Substitutions in a nanobody designed against a phage XkdN-like protein

The target was a phage XkdN-like protein from Paenibacillaceae.

Target sequence: MANDVKVKRIPIVLDKERHLVFDLNAFCELEEKFGSTSAAFEVLQDGSMKGIRTMLWAGLVHEDESLTEKEVGKLVSFSNIQVLADKITEAMSEGMPEAKN

Starting nanobody, numbered sequentially rather than by an antibody scheme: EVQLVESGGGLVQPGGSLRLSCAASGFLFGFSIMSWVRQAPGKGLEWVADIMFFDGTTYYVDSVKGRFTISRDNAKKSLYLQMNSLRAEDTAVYYCARSLGVGSDGLDFDHRGQGTLVTVSS

The two are predicted to dock like this:
């Protein structure tokens, strides 16, 4: 994650097609909400519902600045939250190189 | 990428106990429905147990109910299966799996590990 200089734009389908982007502005929002990016990931690893809502919001606000966390919460249900969690992982550069043999 | 690594299998006598573990990585474990499935020698896959992430509700196949307990530790990204009162028919390779969602037939998963062998024999 920290080593990926590319900003990924990951399509997701909510009320309409939207795109997750974790650029510097998104990381600034996460730092403000959680104190650090690492703290944000810790709460997500524990399955925090507030944590995933804030994470999704931070990645979506770039193309809809009027979007609130509560409105994001209305678009997430237990039926899609696992898929959305995977999309967050993808958007935040899960593609670290495997160890060479 | 998603990785699931099972451990804890072995040889045990009927009536004995084993605890299986599964280490998960590459995904947000705390938002995943996790399952144990097994394959007895010469047989197809059988769903054993599920655990939900949102309320911790567990489901079991009838043949193991009351004997097996599925549990998870989200902080350690680990899934467990406590197996008590083991029987010869529990002999199988046990796989940790990530379920695709509620309402599947129990074998609808997108990832599983390499498995760990449990042999119940006198």
């Amino acid at each position: 994650m920290a080593n990926d200089v590319k900003v990924k734009r990951i399509p997701i389908v909510l009320d309409k097609e939207r795109h997750l982007v974790f650029d510097l502005n998104a990381f600034c929002e996460l730092e403000e909400k959680f104190g650090s990016t690492s703290a944000a990931f810790e709460v997500l690893q524990d399955g925090s519902m507030k944590g995933i809502r804030t994470m999704l919001w931070a990645g979506l606000v770039h193309e809809d600045e009027s979007l609130t966390e509560k409105e994001v919460g209305k678009l997430v249900s237990f039926s899609n939250i696992q898929v959305l969690a995977d999309k967050i992982t993808e958007a935040m550069s899960e593609g670290m190189p495997e160890a060479k043999n | 990428e998603v990785q699931l690594v099972e451990s804890g299998g072995g040889l045990v006598q009927p009536g004995g106990s084993l605890r299986l573990s599964c280490a998960a990585s590459g995904f947000l474990f705390g938002f995943s429905i996790m399952s144990w499935v097994r394959q007895a020698p010469g047989k197809g896959l059988e769903w054993v147990a599920d655990i939900m992430f949102f309320d911790g509700t567990t489901y079991y196949v009838d043949s193991v109910k009351g004997r097996f307990t599925i549990s998870r530790d989200n902080a350690k990204k680990s899934l467990y299966l406590q197996m008590n009162s083991l029987r010869a028919e529990d002999t199988a390779v046990y796989y940790c799996a990530r379920s695709l969602g509620v309402g599947s037939d129990g074998l609808d998963f997108d990832h599983r590990g390499q498995g760990t062998l449990v042999t119940v024999s006198s």

All structures and changes in binding were computed predictions, and none was measured in the lab.

The first mutant carried Ser99Thr in CDR3, where the serine made a backbone hydrogen bond to target Gln82. After this substitution, the binder showed about the same predicted affinity as the starting design, which remained the template. Thr99 kept the bond, probably because a main-chain interaction depends little on an extra methyl group.

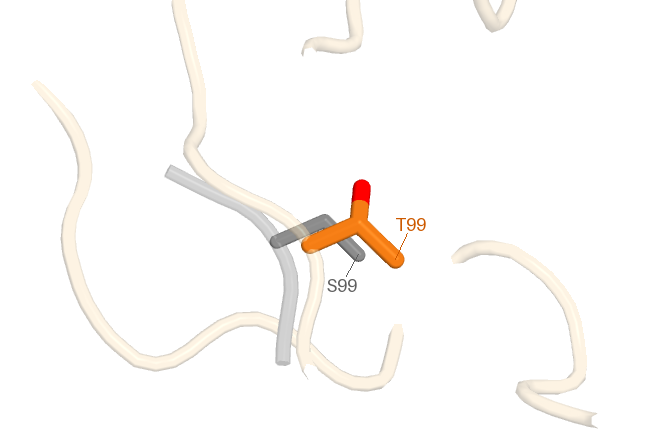
Ser99Thr is shown with the old side chain in gray and the new in orange; target residues, blue in the close-ups, are too distant to appear here. Only one of the repeated predictions is pictured each time, with dashes for its possible hydrogen bonds; the text follows the consensus of the predictions, so the two can differ.

Phe31Tyr changed a CDR1 ring that lay against target Leu44, Gly47, Ser48, Met49, Ile52, Ile81 and Ala85. Following the substitution, predicted binding was enhanced, and this mutant became the template. Tyr31 kept all those contacts except Met49 and formed a hydrogen bond to the backbone of target Ser48. Binder Ser32 also gained a hydrogen bond to target Gln82, and binder Arg98 settled against the same residue. Tyrosine probably suited this largely hydrophobic pocket because it preserved the ring while offering a hydroxyl to the loop at the rim.

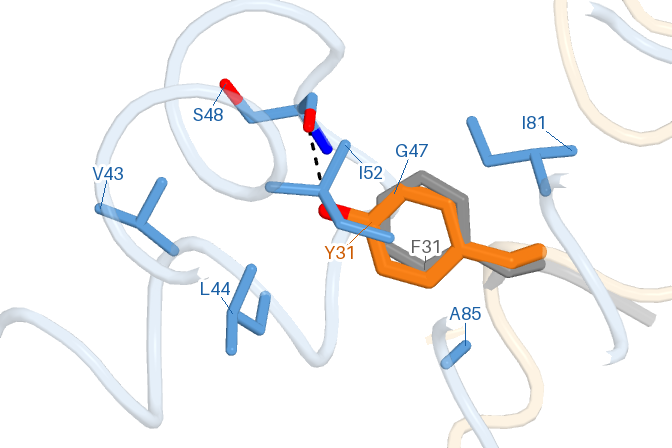
Phe31Tyr is shown among target Leu44, Gly47, Ser48, Ile52, Ile81 and Ala85.

Leu28Thr, Gly30His and Tyr31Phe were combined in CDR1. Leu28 rested on target Leu44 and Ala85, Gly30 grazed target Gln45 and Gly47, and Tyr31 filled the pocket. Together they greatly weakened predicted binding, and the template was kept. The mutant could not be placed reliably on the target. Since phenylalanine had been tolerated at position 31 in the starting design, the smaller, more polar threonine or the bulky histidine probably accounted for much of the loss.

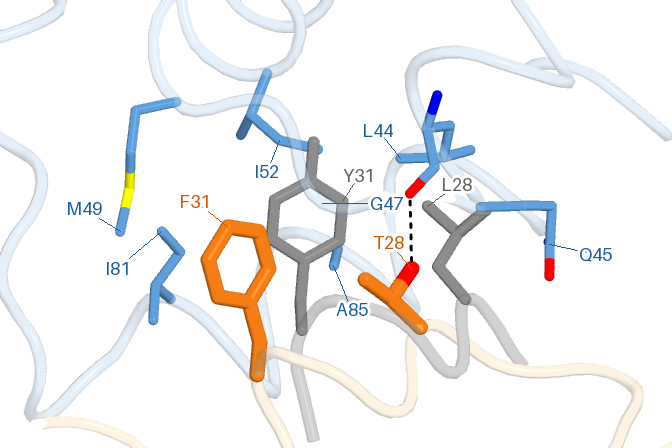
Tyr31Phe and Leu28Thr are shown with target Leu44, Gln45, Met49, Ile52, Ile81 and Ala85.

Tyr31Phe was next paired with Phe54Gly, removing the hydroxyl near target Ser48 and a CDR2 ring that lay on target Phe78. The pair had a roughly neutral influence on modelled binding and was not carried forward. Phe31 regained target Met49 but lacked the bond to Ser48, and Gly54 only brushed Met49. Binder Ser32 lost its hydrogen bond, binder Leu28 reached target Ile88, and binder Asp110 came near the like charge of target Asp86. Because Tyr31Phe alone would have undone the earlier gain, Phe54Gly may have compensated.

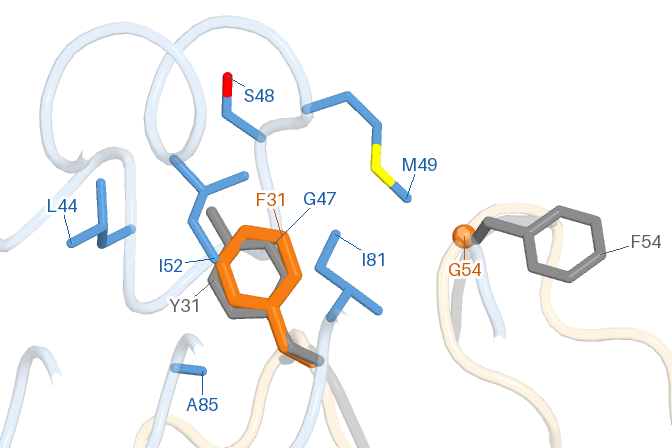
Tyr31Phe and Phe54Gly are shown with target Leu44, Ser48, Met49, Ile52 and Ile81.

Phe27Gly and Tyr31Lys replaced two CDR1 rings, one in marginal contact with target Asp86 and the other in the pocket. This variant was predicted to bind far less strongly and was set aside. No dependable binding arrangement emerged. Burying a charged lysine among target Leu44, Ile52 and Ile81 would probably be costly, although glycine at position 27 could also have loosened the loop.

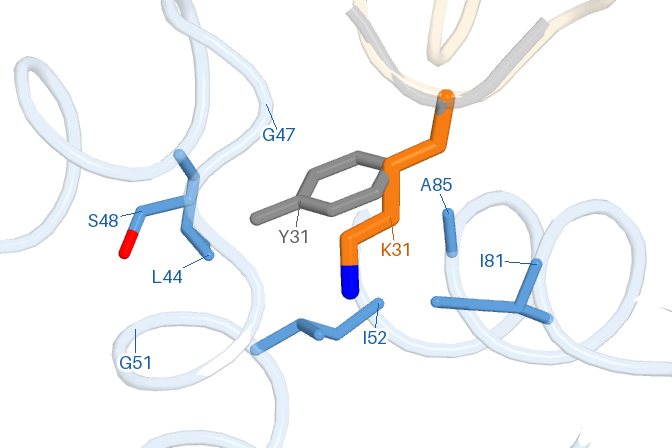
Tyr31Lys is overlaid on the template's pose, with target Leu44, Ser48, Gly51, Ile52 and Ile81.

Phe27Tyr, Leu28Ser and Ser32Lys altered the CDR1 residues that respectively skimmed target Asp86, covered target Leu44 and Ala85, and hydrogen-bonded to target Gln82. Predicted binding went down sharply, and the template stayed. The complex was too uncertain to assign contacts. Serine may have given up the leucine's hydrophobic contact, or lysine may have crowded Gln82, but the effects could not be separated.

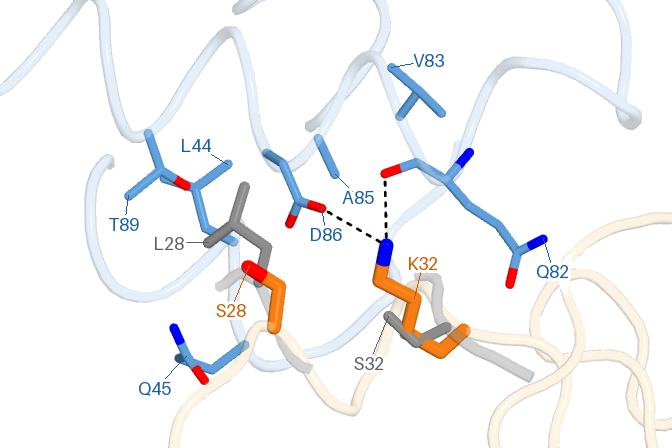
Leu28Ser and Ser32Lys are shown with target Leu44, Gln82, Ala85 and Asp86.

Phe27Thr and Tyr31Leu again replaced the ring near target Asp86 and the ring in the pocket. After these substitutions, the binder showed a large loss in predicted affinity relative to the template, and neither was kept. Its position on the target was unresolved. Leucine is hydrophobic but lacks the reach and flat face of an aromatic ring, which may have mattered alongside the loss of Phe27.

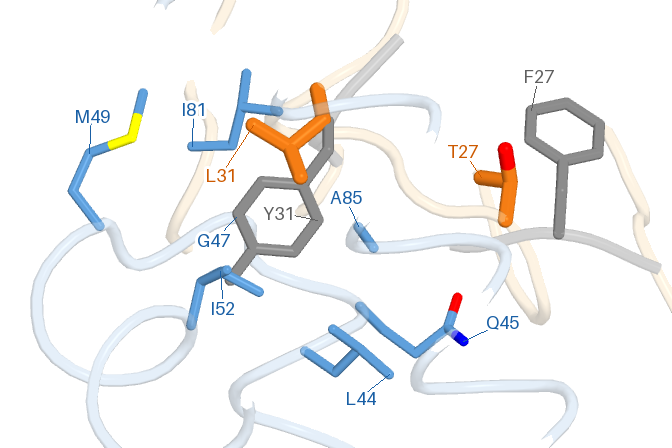
Tyr31Leu and Phe27Thr are shown with target Leu44, Gln45, Met49, Ile52, Ile81 and Ala85.

Arg98Asn changed the CDR3 residue that lay against target Gln82 and formed a salt bridge with target Asp86. Following this single substitution, computed binding was greatly reduced, so the arginine was retained. No trustworthy complex was obtained. Short, neutral asparagine could not supply the salt bridge, suggesting that the arginine's charge, its reach or both were important beside this target helix.

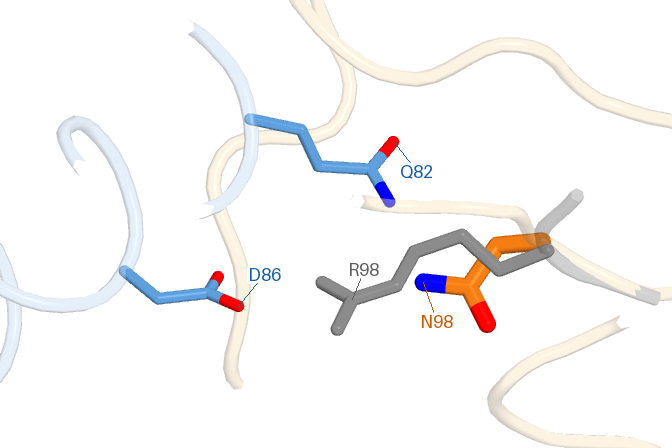
Arg98Asn is overlaid on the template's pose, beside target Gln82 and Asp86.

Tyr31Ser and Arg98His changed both the binder's pocket residue and its partner for target Asp86. The pair severely weakened predicted binding and was dropped. The model gave no reliable contacts. Serine would probably leave the pocket mostly empty, while histidine is shorter than arginine and usually uncharged, so either could have been responsible.

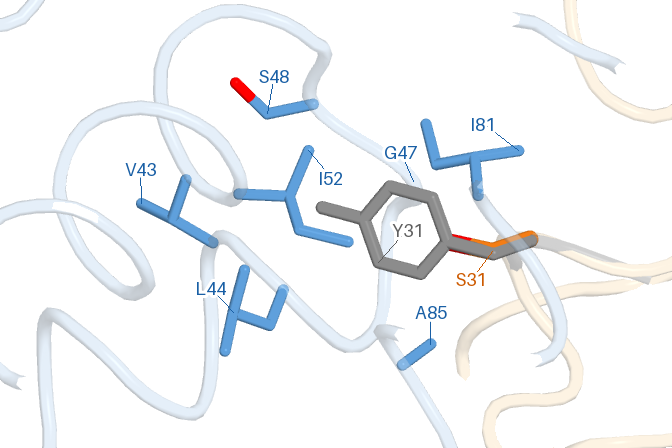
Tyr31Ser is overlaid on the template's pose, among target Leu44, Ser48, Ile52, Ile81 and Ala85.

Ser32Arg in CDR1 and Ser99Met in CDR3 replaced two serines that hydrogen-bonded to target Gln82, the latter through a backbone bond. These substitutions disfavored predicted binding, and the template was unchanged. Arg32 lay against Gln82 and formed a salt bridge with target Asp86, whereas Met99 lost the backbone bond and binder Arg98 no longer rested on Gln82. Binder Phe53 gained contact with Gln82, binder Leu100 made a backbone hydrogen bond to it, and binder Leu28 reached target Ile88. The added contacts apparently did not repay the rearrangement around Gln82.

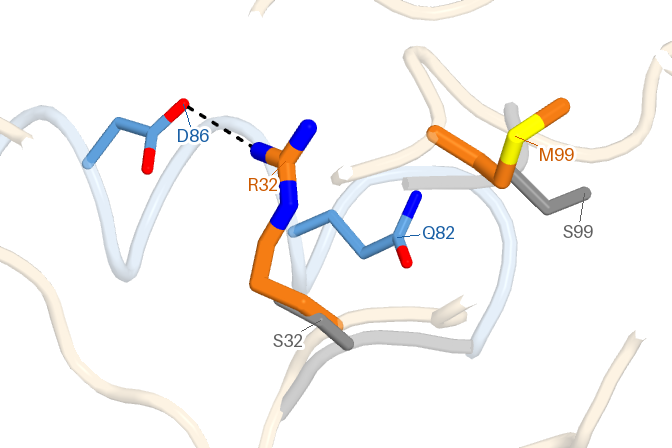
Ser32Arg and Ser99Met are shown with target Gln82 and Asp86.

Phe53Trp enlarged a CDR2 ring that touched target Met49, Phe78 and Ile81, while Arg98Ile replaced the arginine paired with target Asp86. The variant was expected to bind much less strongly and was not adopted. It found no well-defined position on the target. Loss of the salt bridge was a plausible cause, as with Arg98Asn, which left the effect of tryptophan unknown.

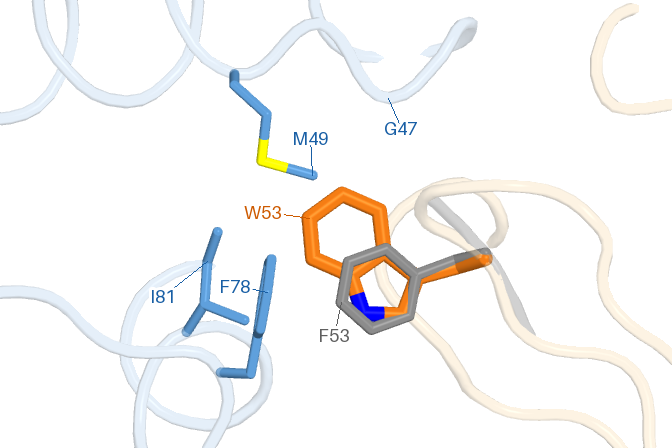
Phe53Trp is overlaid on the template's pose, with target Gly47, Met49, Phe78 and Ile81.

Tyr31Met alone replaced the ring that sat among target Leu44, Ile52 and Ile81 and bonded to Ser48. Modelled binding fell steeply, and tyrosine stayed in the template. No new contacts could be read with confidence. Hydrophobicity alone appeared insufficient here, probably because a flexible methionine could not fill the pocket as a rigid ring did.

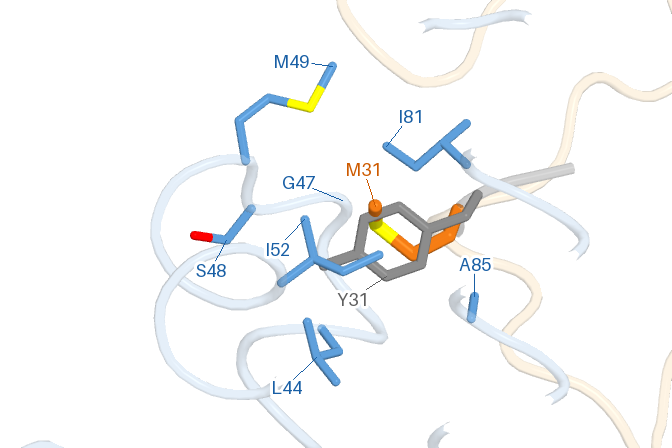
Tyr31Met is shown among target Leu44, Ser48, Met49, Ile52, Ile81 and Ala85.

Gly30His in CDR1 and Leu100Tyr in CDR3 enlarged two peripheral residues, the first lightly touching target Gln45 and Gly47 and the second target Gln82. After these substitutions, the binder showed far lower predicted affinity than the template, and both were discarded. Its placement was uncertain. Both mutants containing His30 had now fared badly, hinting at limited room beside the target loop, although neither isolated that substitution.

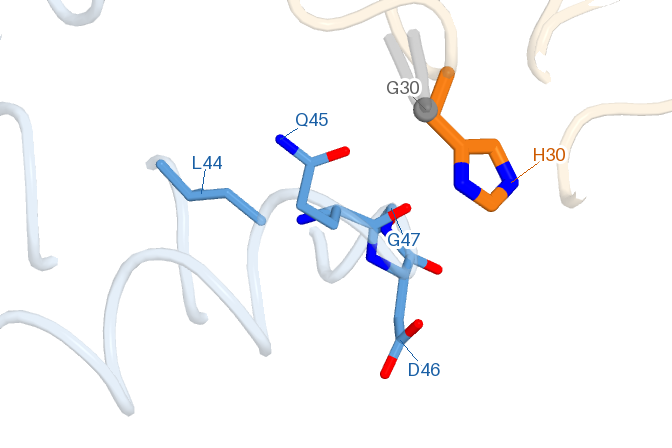
Gly30His is shown beside target Leu44, Gln45, Asp46 and Gly47.

Tyr31Thr put a small, branched, polar residue in place of the ring spanning the pocket between target Leu44 and Ile81. Following this change, predicted binding was strongly reduced, and the template was retained. The modelled complex was unreliable. Threonine was probably too short to cover the hydrophobic surface, consistent with a need for an aromatic side chain.

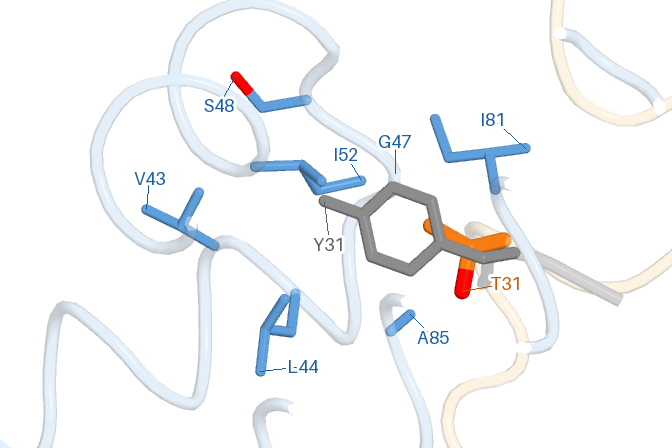
Tyr31Thr is shown among target Val43, Leu44, Ser48, Ile52, Ile81 and Ala85.

Gly26Ile, Phe27Ser and Tyr31Leu were combined in CDR1. Gly26 and Phe27 had made only glancing contact with target Thr89 and Asp86, respectively, while Tyr31 occupied the pocket. The set greatly weakened computed binding and was not kept. No credible binding geometry emerged. Removal of the Tyr31 ring could have sufficed, though the other substitutions might also have reshaped the loop.

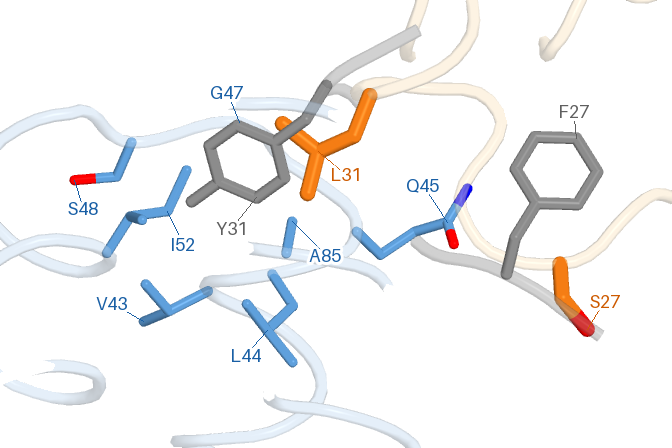
Tyr31Leu and Phe27Ser are shown with target Val43, Leu44, Gln45, Ser48, Ile52 and Ala85.

Gly30Ala added a methyl group in CDR1 near target Gln45 and Gly47, and Val102Pro changed a CDR3 residue with no persistent target contact. The pair favored predicted binding, and this mutant became the template. Ala30 lightly touched target Leu44, Gln45, Asp46 and Gly47, while Pro102 still had no stable contact. Binder Lys77, in the framework, gained a hydrogen bond to target Gln45, and binder Ser32 lost its bond to target Gln82. Alanine may have fitted the rim more closely, and either substitution could have stiffened its loop, but neither could be credited alone.

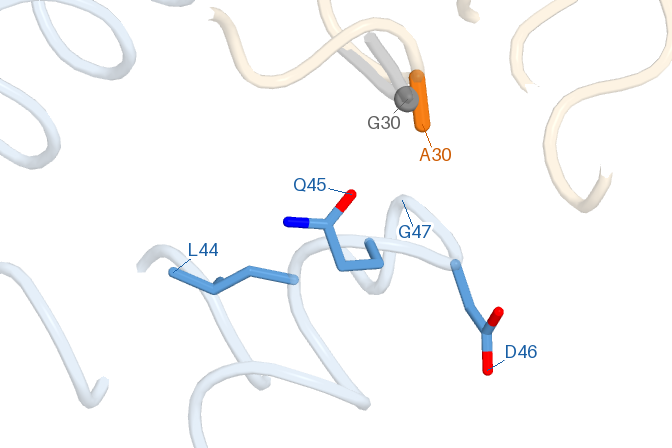
Gly30Ala is shown beside target Leu44, Gln45, Asp46 and Gly47.

Phe53Met, Phe54Gly and Gly101Glu were made on this template. In CDR2, Phe53 had touched target Met49, Phe78 and Ile81, and Phe54 had touched Phe78; Gly101 in CDR3 had no consistent partner. The variant was predicted to bind more strongly, and all three substitutions were carried forward. Met53 kept the contacts with target Phe78 and Ile81, Gly54 just reached target Met49, and Glu101 made no lasting contact. The contacts did not explain the gain, although it agreed with the earlier hint that the Phe54 ring was dispensable.

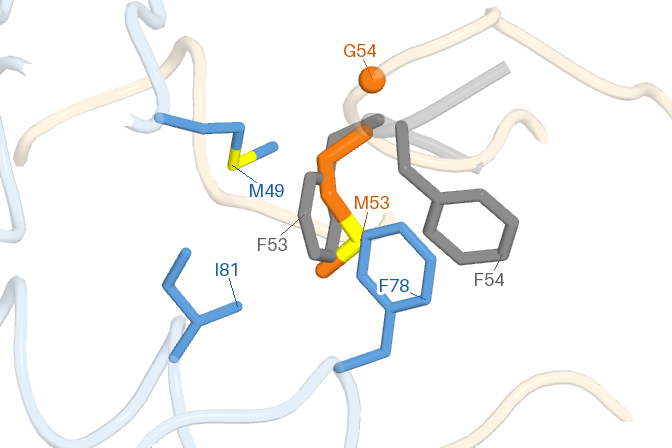
Phe53Met and Phe54Gly are shown with target Met49, Phe78 and Ile81.

This last mutant was the best design overall, differing from the start by Gly30Ala, Phe31Tyr, Phe53Met, Phe54Gly, Gly101Glu and Val102Pro. Its predicted binding was far better than that of the starting nanobody, and its interface was modelled with moderate confidence.

Final sequence: EVQLVESGGGLVQPGGSLRLSCAASGFLFAYSIMSWVRQAPGKGLEWVADIMMGDGTTYYVDSVKGRFTISRDNAKKSLYLQMNSLRAEDTAVYYCARSLEPGSDGLDFDHRGQGTLVTVSS

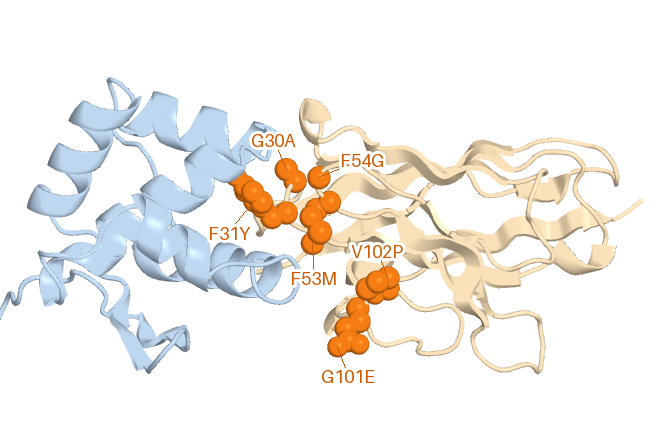
The final complex is shown with the target in pale blue, the binder in pale orange and the side chains that differ from the start as orange spheres.

Against this target, the predictions favored a binder anchored at positions 31 and 98. Position 31 called for an aromatic ring in the pocket lined by target Leu44, Ile52, Ile81 and Ala85, preferably tyrosine, which also bonded to the backbone of target Ser48. Position 98 called for arginine, lying along target Gln82 and pairing with Asp86. Around these anchors, binder Leu28 covered target Leu44 and Ala85, and a hydrophobic residue at binder position 53 covered target Phe78 and Ile81. Binder Ile33 and Ser99 held target Gln82 through backbone hydrogen bonds, and binder Lys77 bonded to target Gln45. Small residues at binder positions 30 and 54, along with Met53, Glu101 and Pro102, were favored as parts of combinations.

The predictions argued most clearly against a nonaromatic residue at binder position 31, even a hydrophobic one, and against losing Arg98. More tentatively, since the evidence came from combined substitutions, they discouraged small polar residues at position 28, bulk at position 30, and long side chains at positions 32 and 99 beside target Gln82.